# Fitting a nanobody to an EthD domain

How does a binder satisfy a site where charged groups sit among aromatic and aliphatic side chains? Covering oily surface is generally favorable, but taking a charge out of water is costly unless it finds a partner. This is the problem posed by our target, an EthD domain-containing protein from Pseudonocardia.

Target sequence: MITRFGLAPRLPGLSIPAFQHHWREIHGPIIGVLPGIRRYWQNHAIPEALPWPGFDACSEFDAEDMAAFDAMFSTEHYLTEGQADERRFVDRSRGGAVFARRIGEAVPLLDGHVRMLSFLRGDPSVLAEALAQPERGGAAAAREAFARIPEVPGVFDAVEVLWFADPAAALAHLSSEAGERDRRELAGLVFGTERVLARVHVVV

Starting nanobody: QVQLVESGGGLVQPRGSLRLSCAASGFTFRYIAMSWYRQAPGKEREMVSTISGSGSTINYSDSVKGRFTISRDNAKNTVYLHMNSLKPEDTAVYYCNAIGEFFDPWGQGTQVTVSS

Predicted starting complex, target first:
């Protein structure tokens, strides 16, 4: 199982509500019929909750392996309808991806919860070891971690996800002693971090 | 770090042939589907051909079927477009592209001109 994070800013001049509506209601169904998808979640950023991370789209796919992703995105449907629709709402020239392996157990959708996704730049092998430590996340309801596949270049090298009951709990974690400890443990191992606080829309 | 460099374009007579190359670097080429697009003067960029990372799935636009052949050499990180039976309508800038959701790396293009 490989997880792919797809990242792109919205088109200039498109409002956040219009971008999120198009992504959820129009683009999701177009993509959700592609072969090989085991999971397709859209991470919809909560506006103004955190500083803008450089992207507005944050897609999350599971598929069996890299060959499954290759087959998925080389279909006629993706190459025509999928790509054409992306040009209506995202700036593909400033996009990127991360192909990663999960560290530890998958977390099922926690209904009503929000996700704080932290995208990290560093050595993916070093980050994988650091993120495998069980004591991270403080009072978060659940925690996930991912490390980039070293052979597959990407725009980030690891992803840590914390689940909270609501945005206030997520923000409280960032300012807490536990949140400071989590960041301190990564000090010297990361040379860039971007965060998004999001609600999941399930497509597949 | 992703870089795509097209070459092999030029001026050619009708019914002639050309071979375009696209050299790729900065990603794991063998796992990534590749495509050729073209843009004629005053027209929008259109898909010409695609090839999966393994080479097992190949697509062509109707306008080039039977005349053009896409191939790849994963050891050389290179995709090719073999163009036969060229027509004046094939005159365009040809671009290679790596395929992925929200990701749009393109080369600078190579000019193909088929004299009329």
């Amino acid at each position: 199982m490989i997880t792919r994070f797809g990242l792109a800013p919205r088109l200039p001049g498109l409002s956040i509500p219009a971008f999120q509506h198009h992504w959820r209601e129009i683009h999701g169904p177009i993509i959700g019929v592609l072969p090989g998808i085991r999971r397709y979640w859209q991470n919809h950023a909560i506006p103004e909750a955190l500083p803008w991370p450089g992207f507005d789209a944050c897609s999350e796919f599971d598929a069996e392996d890299m060959a499954a992703f290759d087959a998925m995105f080389s279909t006629e449907h993706y190459l025509t309808e999928g790509q054409a629709d992306e040009r209506r709402f995202v700036d593909r020239s400033r996009g990127g991806a991360v192909f990663a392996r999960r560290i530890g157990e998958a977390v099922p959708l926690l209904d009503g919860h929000v996700r704080m996704l932290s995208f990290l730049r560093g050595d993916p092998s070093v980050l994988a070891e650091a993120l495998a430590q069980p004591e991270r996340g403080g009072a978060a309801a659940a925690r996930e971690a991912f490390a980039r596949i070293p052979e597959v270049p990407g725009v980030f090298d690891a992803v840590e996800v914390l689940w909270f009951a609501d945005p206030a709990a997520a923000l409280a974690h960032l300012s807490s002693e536990a949140g400071e400890r989590d960041r301190r443990e990564l000090a010297g191992l990361v040379f860039g971090t971007e965060r998004v606080l999001a609600r999941v829309h399930v497509v597949v | 770090q992703v870089q795509l460099v097209e070459s092999g374009g030029g001026l050619v007579q009708p019914r002639g042939s050309l071979r375009l190359s696209c050299a790729a670097s900065g990603f794991t080429f063998r796992y990534i589907a590749m495509s050729w697009y073209r843009q004629a003067p005053g027209k929008e960029r259109e898909m010409v051909s695609t090839i999966s990372g393994s080479g097992s799935t190949i697509n062509y636009s109707d306008s080039v079927k039977g005349r053009f052949t896409i191939s790849r050499d994963n050891a050389k990180n290179t995709v090719y477009l073999h163009m036969n039976s060229l027509k004046p309508e094939d005159t365009a800038v040809y671009y290679c592209n790596a395929i992925g959701e929200f990701f749009d790396p393109w080369g600078q293009g190579t000019q193909v001109t088929v004299s009329s």

Every structure and binding outcome here is predicted by computation, not measured. Each round edits the parent, meaning the best design so far. Numbering runs sequentially along each chain and follows no antibody scheme.

## G53R

In the binder's CDR2, G53 hydrogen bonds through its backbone to target D70. What happens if we put an arginine beside that acid?

Predicted affinity falls. The complex cannot be modelled reliably, so no contacts explain why; perhaps this spot needs glycine's small size or flexibility.

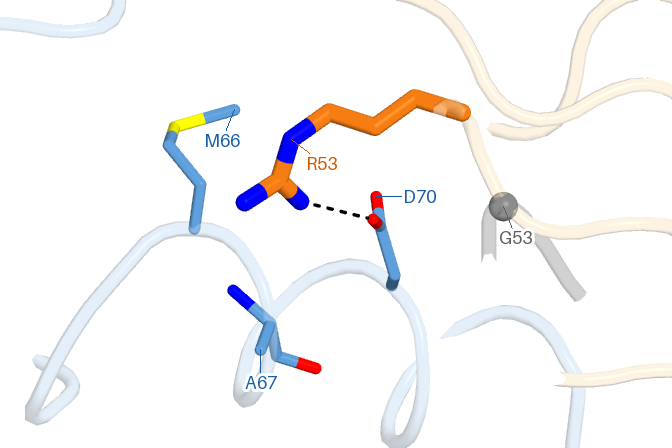
G53R near target M66, A67 and D70, with the old residue gray, the new one orange and the target's residues blue. Each close-up shows one of several predicted models, with close polar atoms joined by dashes; the text goes by what most predictions agree on, which may be fewer bonds.

## T28K

The binder's T28, in CDR1, hydrogen bonds to the backbone of target E151. Would a positively charged lysine suit this neighborhood?

The variant is a poorer predicted binder. Its placement is uncertain, leaving no evidence that lysine pairs with the glutamate.

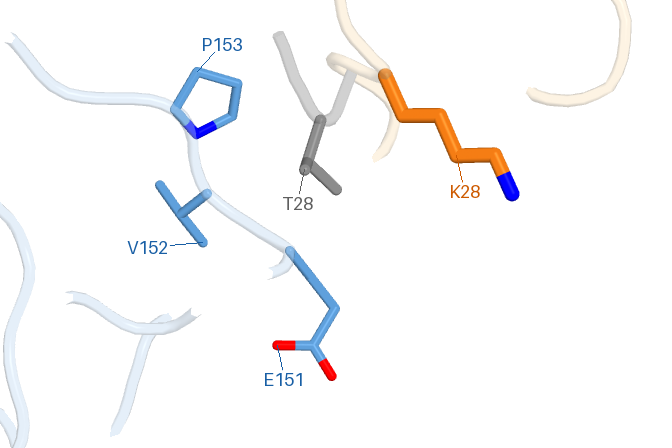
T28K laid onto the parent's pose, beside target E151, V152 and P153.

## Y31N

Also in CDR1, Y31 rests against target M66. Can a smaller, polar asparagine take its place?

This edit brings a predicted loss, again without a dependable structure. Asparagine plausibly offers methionine less nonpolar surface than a ring does.

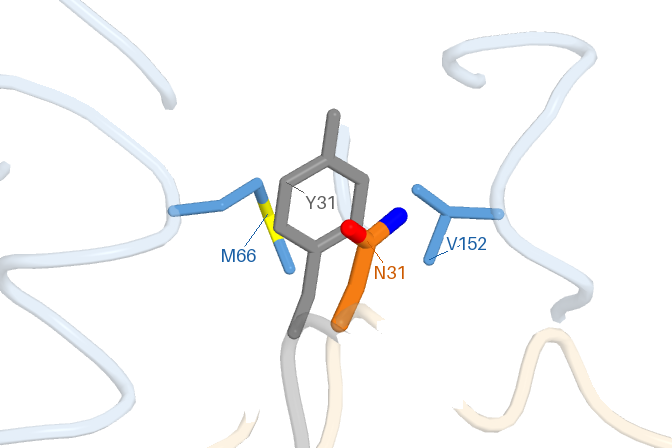
Y31N with target M66 and V152.

## A33P

The binder's A33, in CDR1, only grazes target D70 and S74. What does proline, with its constrained backbone, do here?

Predicted affinity rises sharply, and A33P enters the parent. P33 lies against target F73 and S74. Elsewhere, binder F102 gains a backbone hydrogen bond with target G96, while bonds from binder Y37 to target Q83 and binder G100 to target R92 disappear. Proline may fill a shallow gap while stiffening the loop's end.

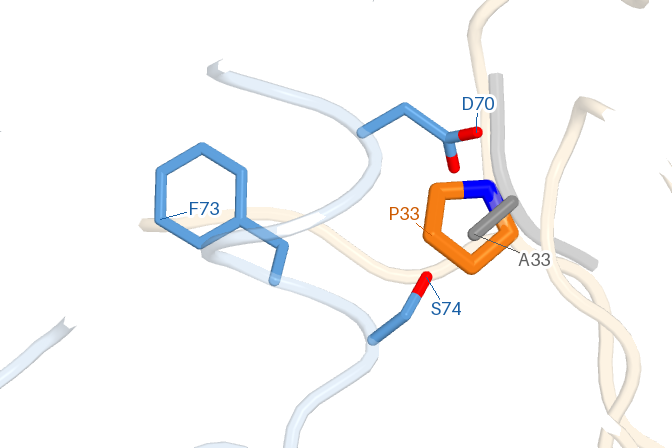
A33P with target D70, F73 and S74.

## E101G

In CDR3, E101 forms a salt bridge with target R4, hydrogen bonds to target S59 and touches target F61 and F73. Its backbone bonds to target R4 and Y78. What if glycine removes the side chain?

The predicted loss is large. The backbone bonds survive, and binder F102 picks up target F89, but glutamate's side-chain contacts are gone. Backbone bonding alone appears insufficient.

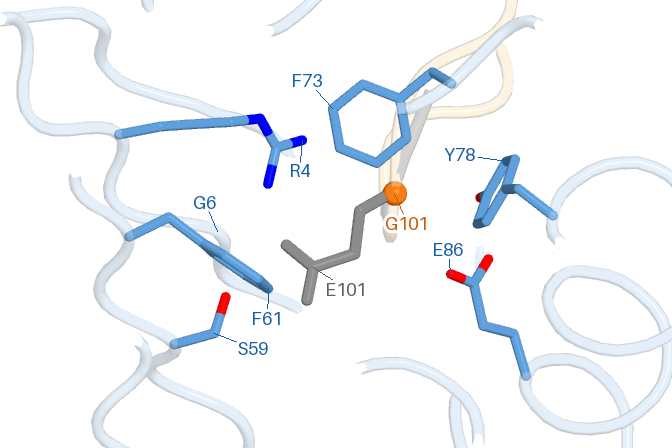
E101G among target R4, S59, F61, F73 and Y78.

## P33L

The binder's P33 sits against target F73 and S74. How does a larger hydrophobic residue, leucine, compare?

It scores far below the parent. L33 keeps target S74 but trades F73 for L79, and other contacts shift, with binder T28 losing its bond to target E151. Extra bulk or lost rigidity may reseat the loop.

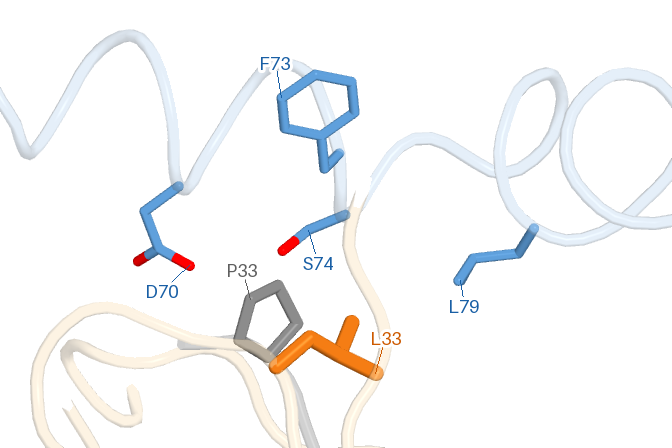
P33L with target F73, S74 and L79.

## E101Y

Besides pairing with target R4, binder E101 touches the rings of target F61 and F73. Would tyrosine suit that aromatic company?

Predicted affinity falls steeply, and no trustworthy pose emerges. Tyrosine lacks the negative charge and may also be too bulky.

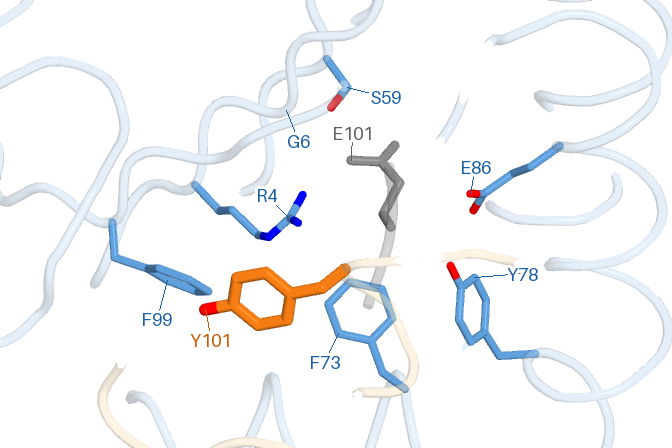
E101Y superimposed on the parent's pose, among target R4, S59, F73 and Y78.

## E101S

Binder E101 has polar partners in target R4 and S59. Can serine, small but able to hydrogen bond, serve instead?

The result is a much poorer predicted binder. S101 keeps the backbone bonds, touches target F73 and Y78 and hydrogen bonds to target E86. These contacts apparently cannot replace the salt bridge and the reach to target S59 and F61.

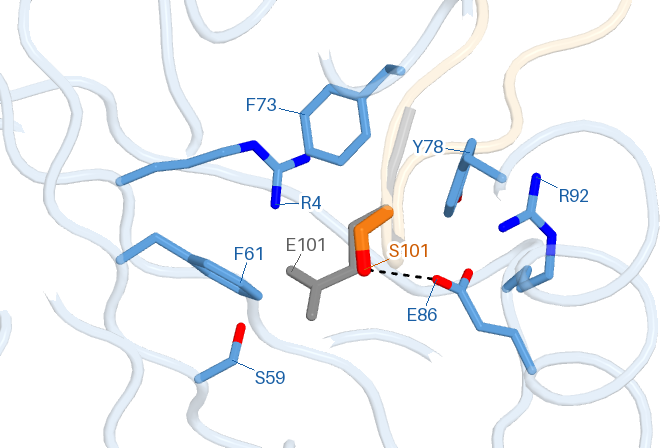
E101S with target R4, S59, F73, Y78 and E86.

## Y31D

Return to binder Y31, which leans on target M66. What does an aspartate do there?

The variant is predicted to bind far worse. D31 still touches M66, but a charged group is probably a poor match for methionine's nonpolar side chain. Keeping a contact does not mean keeping its value.

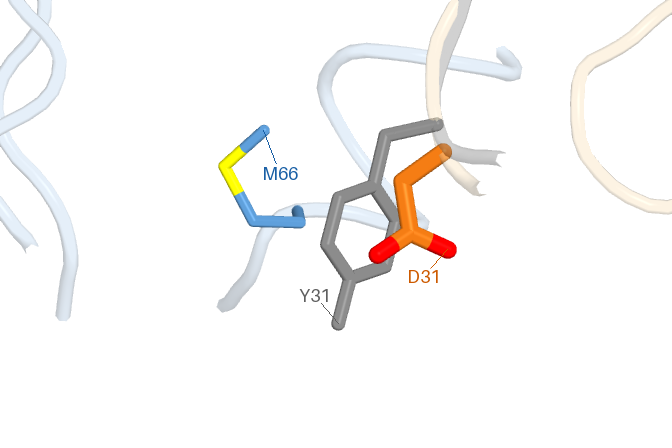
Y31D beside target M66.

## D104W

In CDR3, D104 lies against target R92 and forms a salt bridge with it. Aromatic rings can also interact with arginine, so how does tryptophan fare?

It brings a large predicted loss. W104 contacts target Q83 and R92 and hydrogen bonds to target E86, while binder Y37 regains its bond to Q83. The missing salt bridge seems to outweigh these additions.

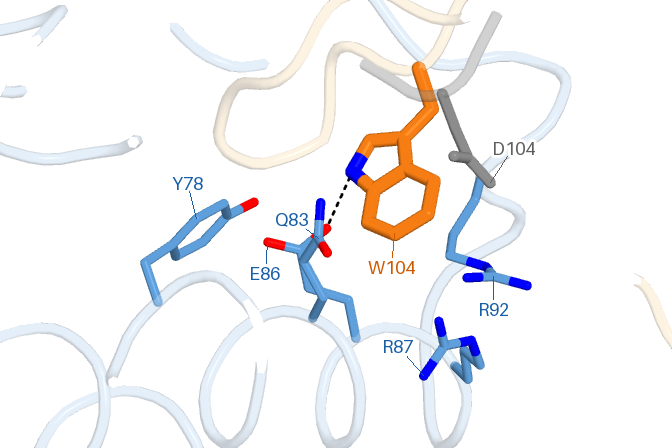
D104W among target Q83, E86, R87 and R92.

## T28A

Binder T28 still hydrogen bonds to the backbone of target E151. What follows when alanine takes away its hydroxyl?

Predicted affinity rises, and T28A joins A33P in the parent. A28 nestles against target V152. A small nonpolar contact may suit this spot better than either threonine's hydrogen bond, for which water competes, or lysine's long, charged chain.

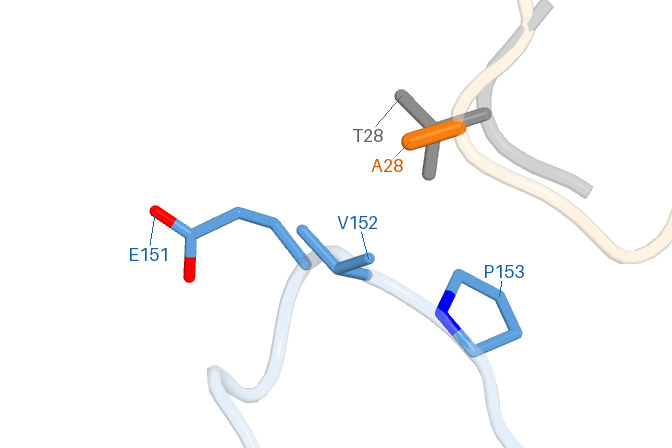
T28A with target E151, V152 and P153.

## D104E

Binder D104 pairs with target R92. Does it matter if glutamate carries the same charge one carbon farther out?

Predicted affinity is about unchanged, and the parent keeps D104. E104 forms salt bridges with target R87 and R92 and a backbone bond with R92, while binder Y37 bonds to R87. The longer chain's flexibility may offset the added contacts.

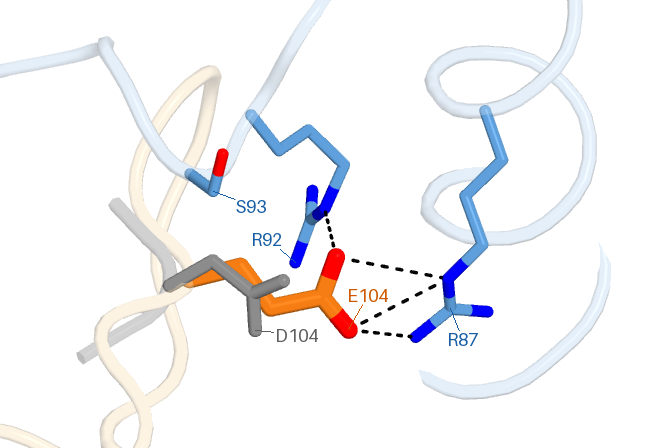
D104E with target R87, R92 and S93.

## E101Y with A28 in place

In the current parent, E101 retains its contacts with target R4, S59, F61, F73 and Y78. How does tyrosine behave in this background?

It scores far below the parent, once more without a reliable pose. The CDR1 edit apparently does nothing to relax the preference for glutamate.

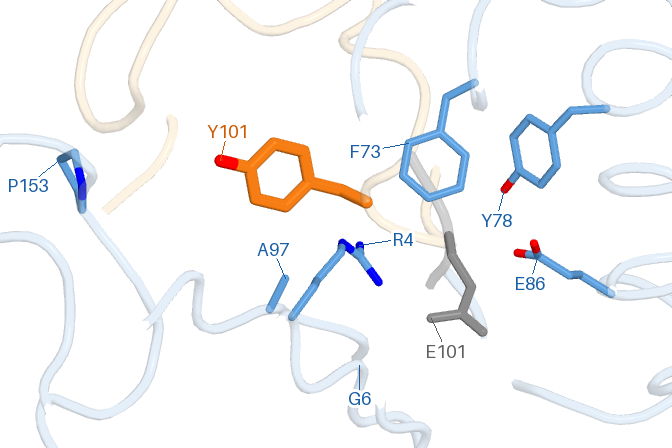
E101Y overlaid on the parent's pose, near target R4, F73, Y78 and E86.

## Y31F

Binder Y31 meets target M66. What if phenylalanine keeps the ring and drops the hydroxyl?

The two designs are predicted to bind about equally, so Y31 stays. F31 preserves the M66 contact. Taken with asparagine and aspartate, this suggests that the ring is what matters.

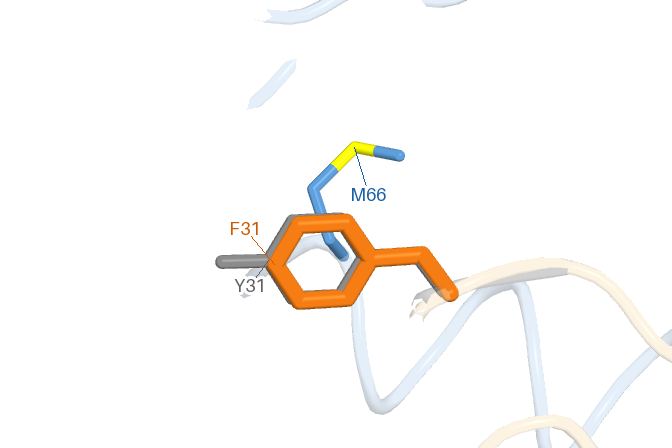
Y31F beside target M66.

## D104N

Asparagine has nearly aspartate's shape but no charge. Can it stand in for binder D104, the salt-bridge partner of target R92?

Predicted affinity drops sharply. N104 still touches R92, but an ordinary hydrogen bond replaces the salt bridge. With glutamate tolerated and both neutral replacements costly, negative charge is the likely requirement.

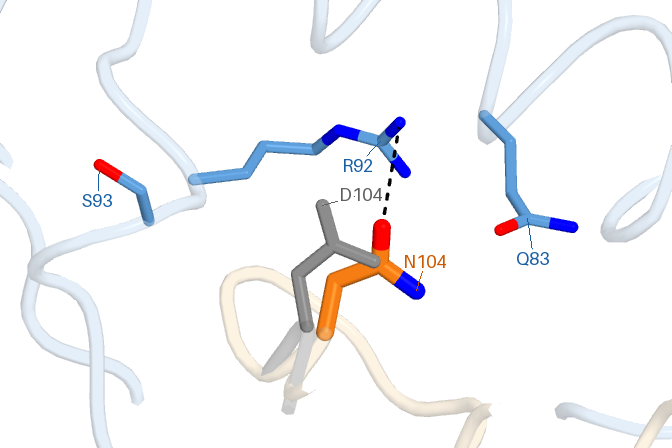
D104N with target Q83, R92 and S93.

## F103W

In this parent, F103 of CDR3 only brushes target R4 and R92. What does tryptophan's larger ring change?

The edit gives a predicted gain and is kept. W103 hydrogen bonds through its backbone to target R92, and binder D104 adds a backbone-to-backbone bond with the same residue. Since these bonds involve the main chain, the ring may act indirectly by settling the loop.

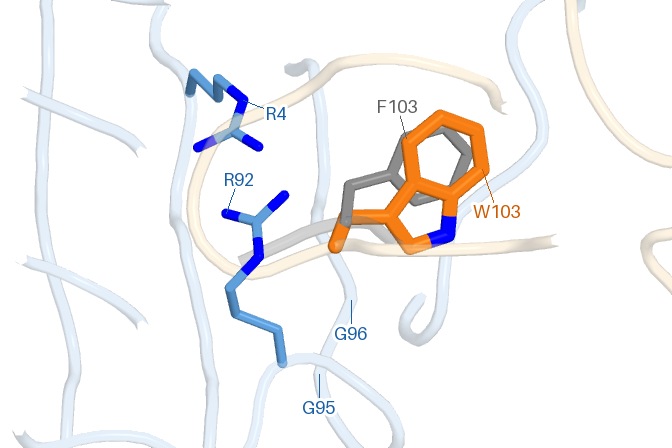
F103W with target R4, R92, G95 and G96.

## A33P+T28A+F103W

Together, the retained edits give the best design overall, a far better predicted binder than the start, with a confidently modelled interface.

Final nanobody: QVQLVESGGGLVQPRGSLRLSCAASGFAFRYIPMSWYRQAPGKEREMVSTISGSGSTINYSDSVKGRFTISRDNAKNTVYLHMNSLKPEDTAVYYCNAIGEFWDPWGQGTQVTVSS

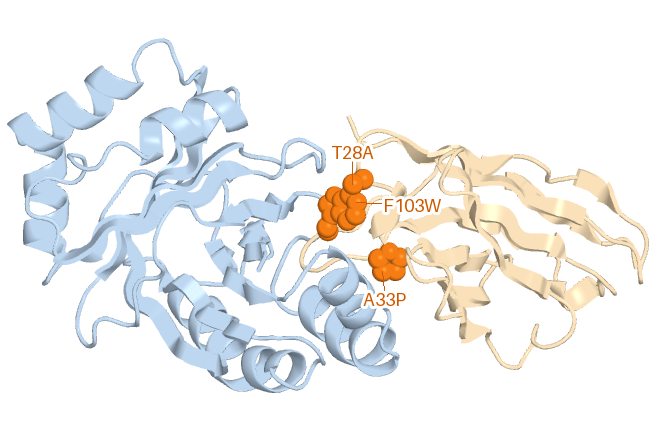
The final complex, with the target pale blue, the binder pale orange and the side chains changed by A33P+T28A+F103W as orange spheres.

So what does this target want? The predictions favor an interface centered on CDR3, with acids facing the target's arginines: glutamate at binder position 101 for target R4, and aspartate or glutamate at 104 for target R92. Between them, tryptophan is preferred to phenylalanine at 103. Binder F102 contacts target G6, L7, A8, A57, E86 and V90, and binder I99 covers target Y78 and L79, although no round tests either.

In the binder's other loops, the predictions favor a small alanine at 28 against target V152, an aromatic ring at 31 against target M66, proline at 33 against target F73 and S74, and glycine over arginine at 53 beside target D70. They argue against lysine at 28, small polar or acidic residues at 31, leucine at 33 and neutral replacements for either CDR3 acid, even when those bring new contacts.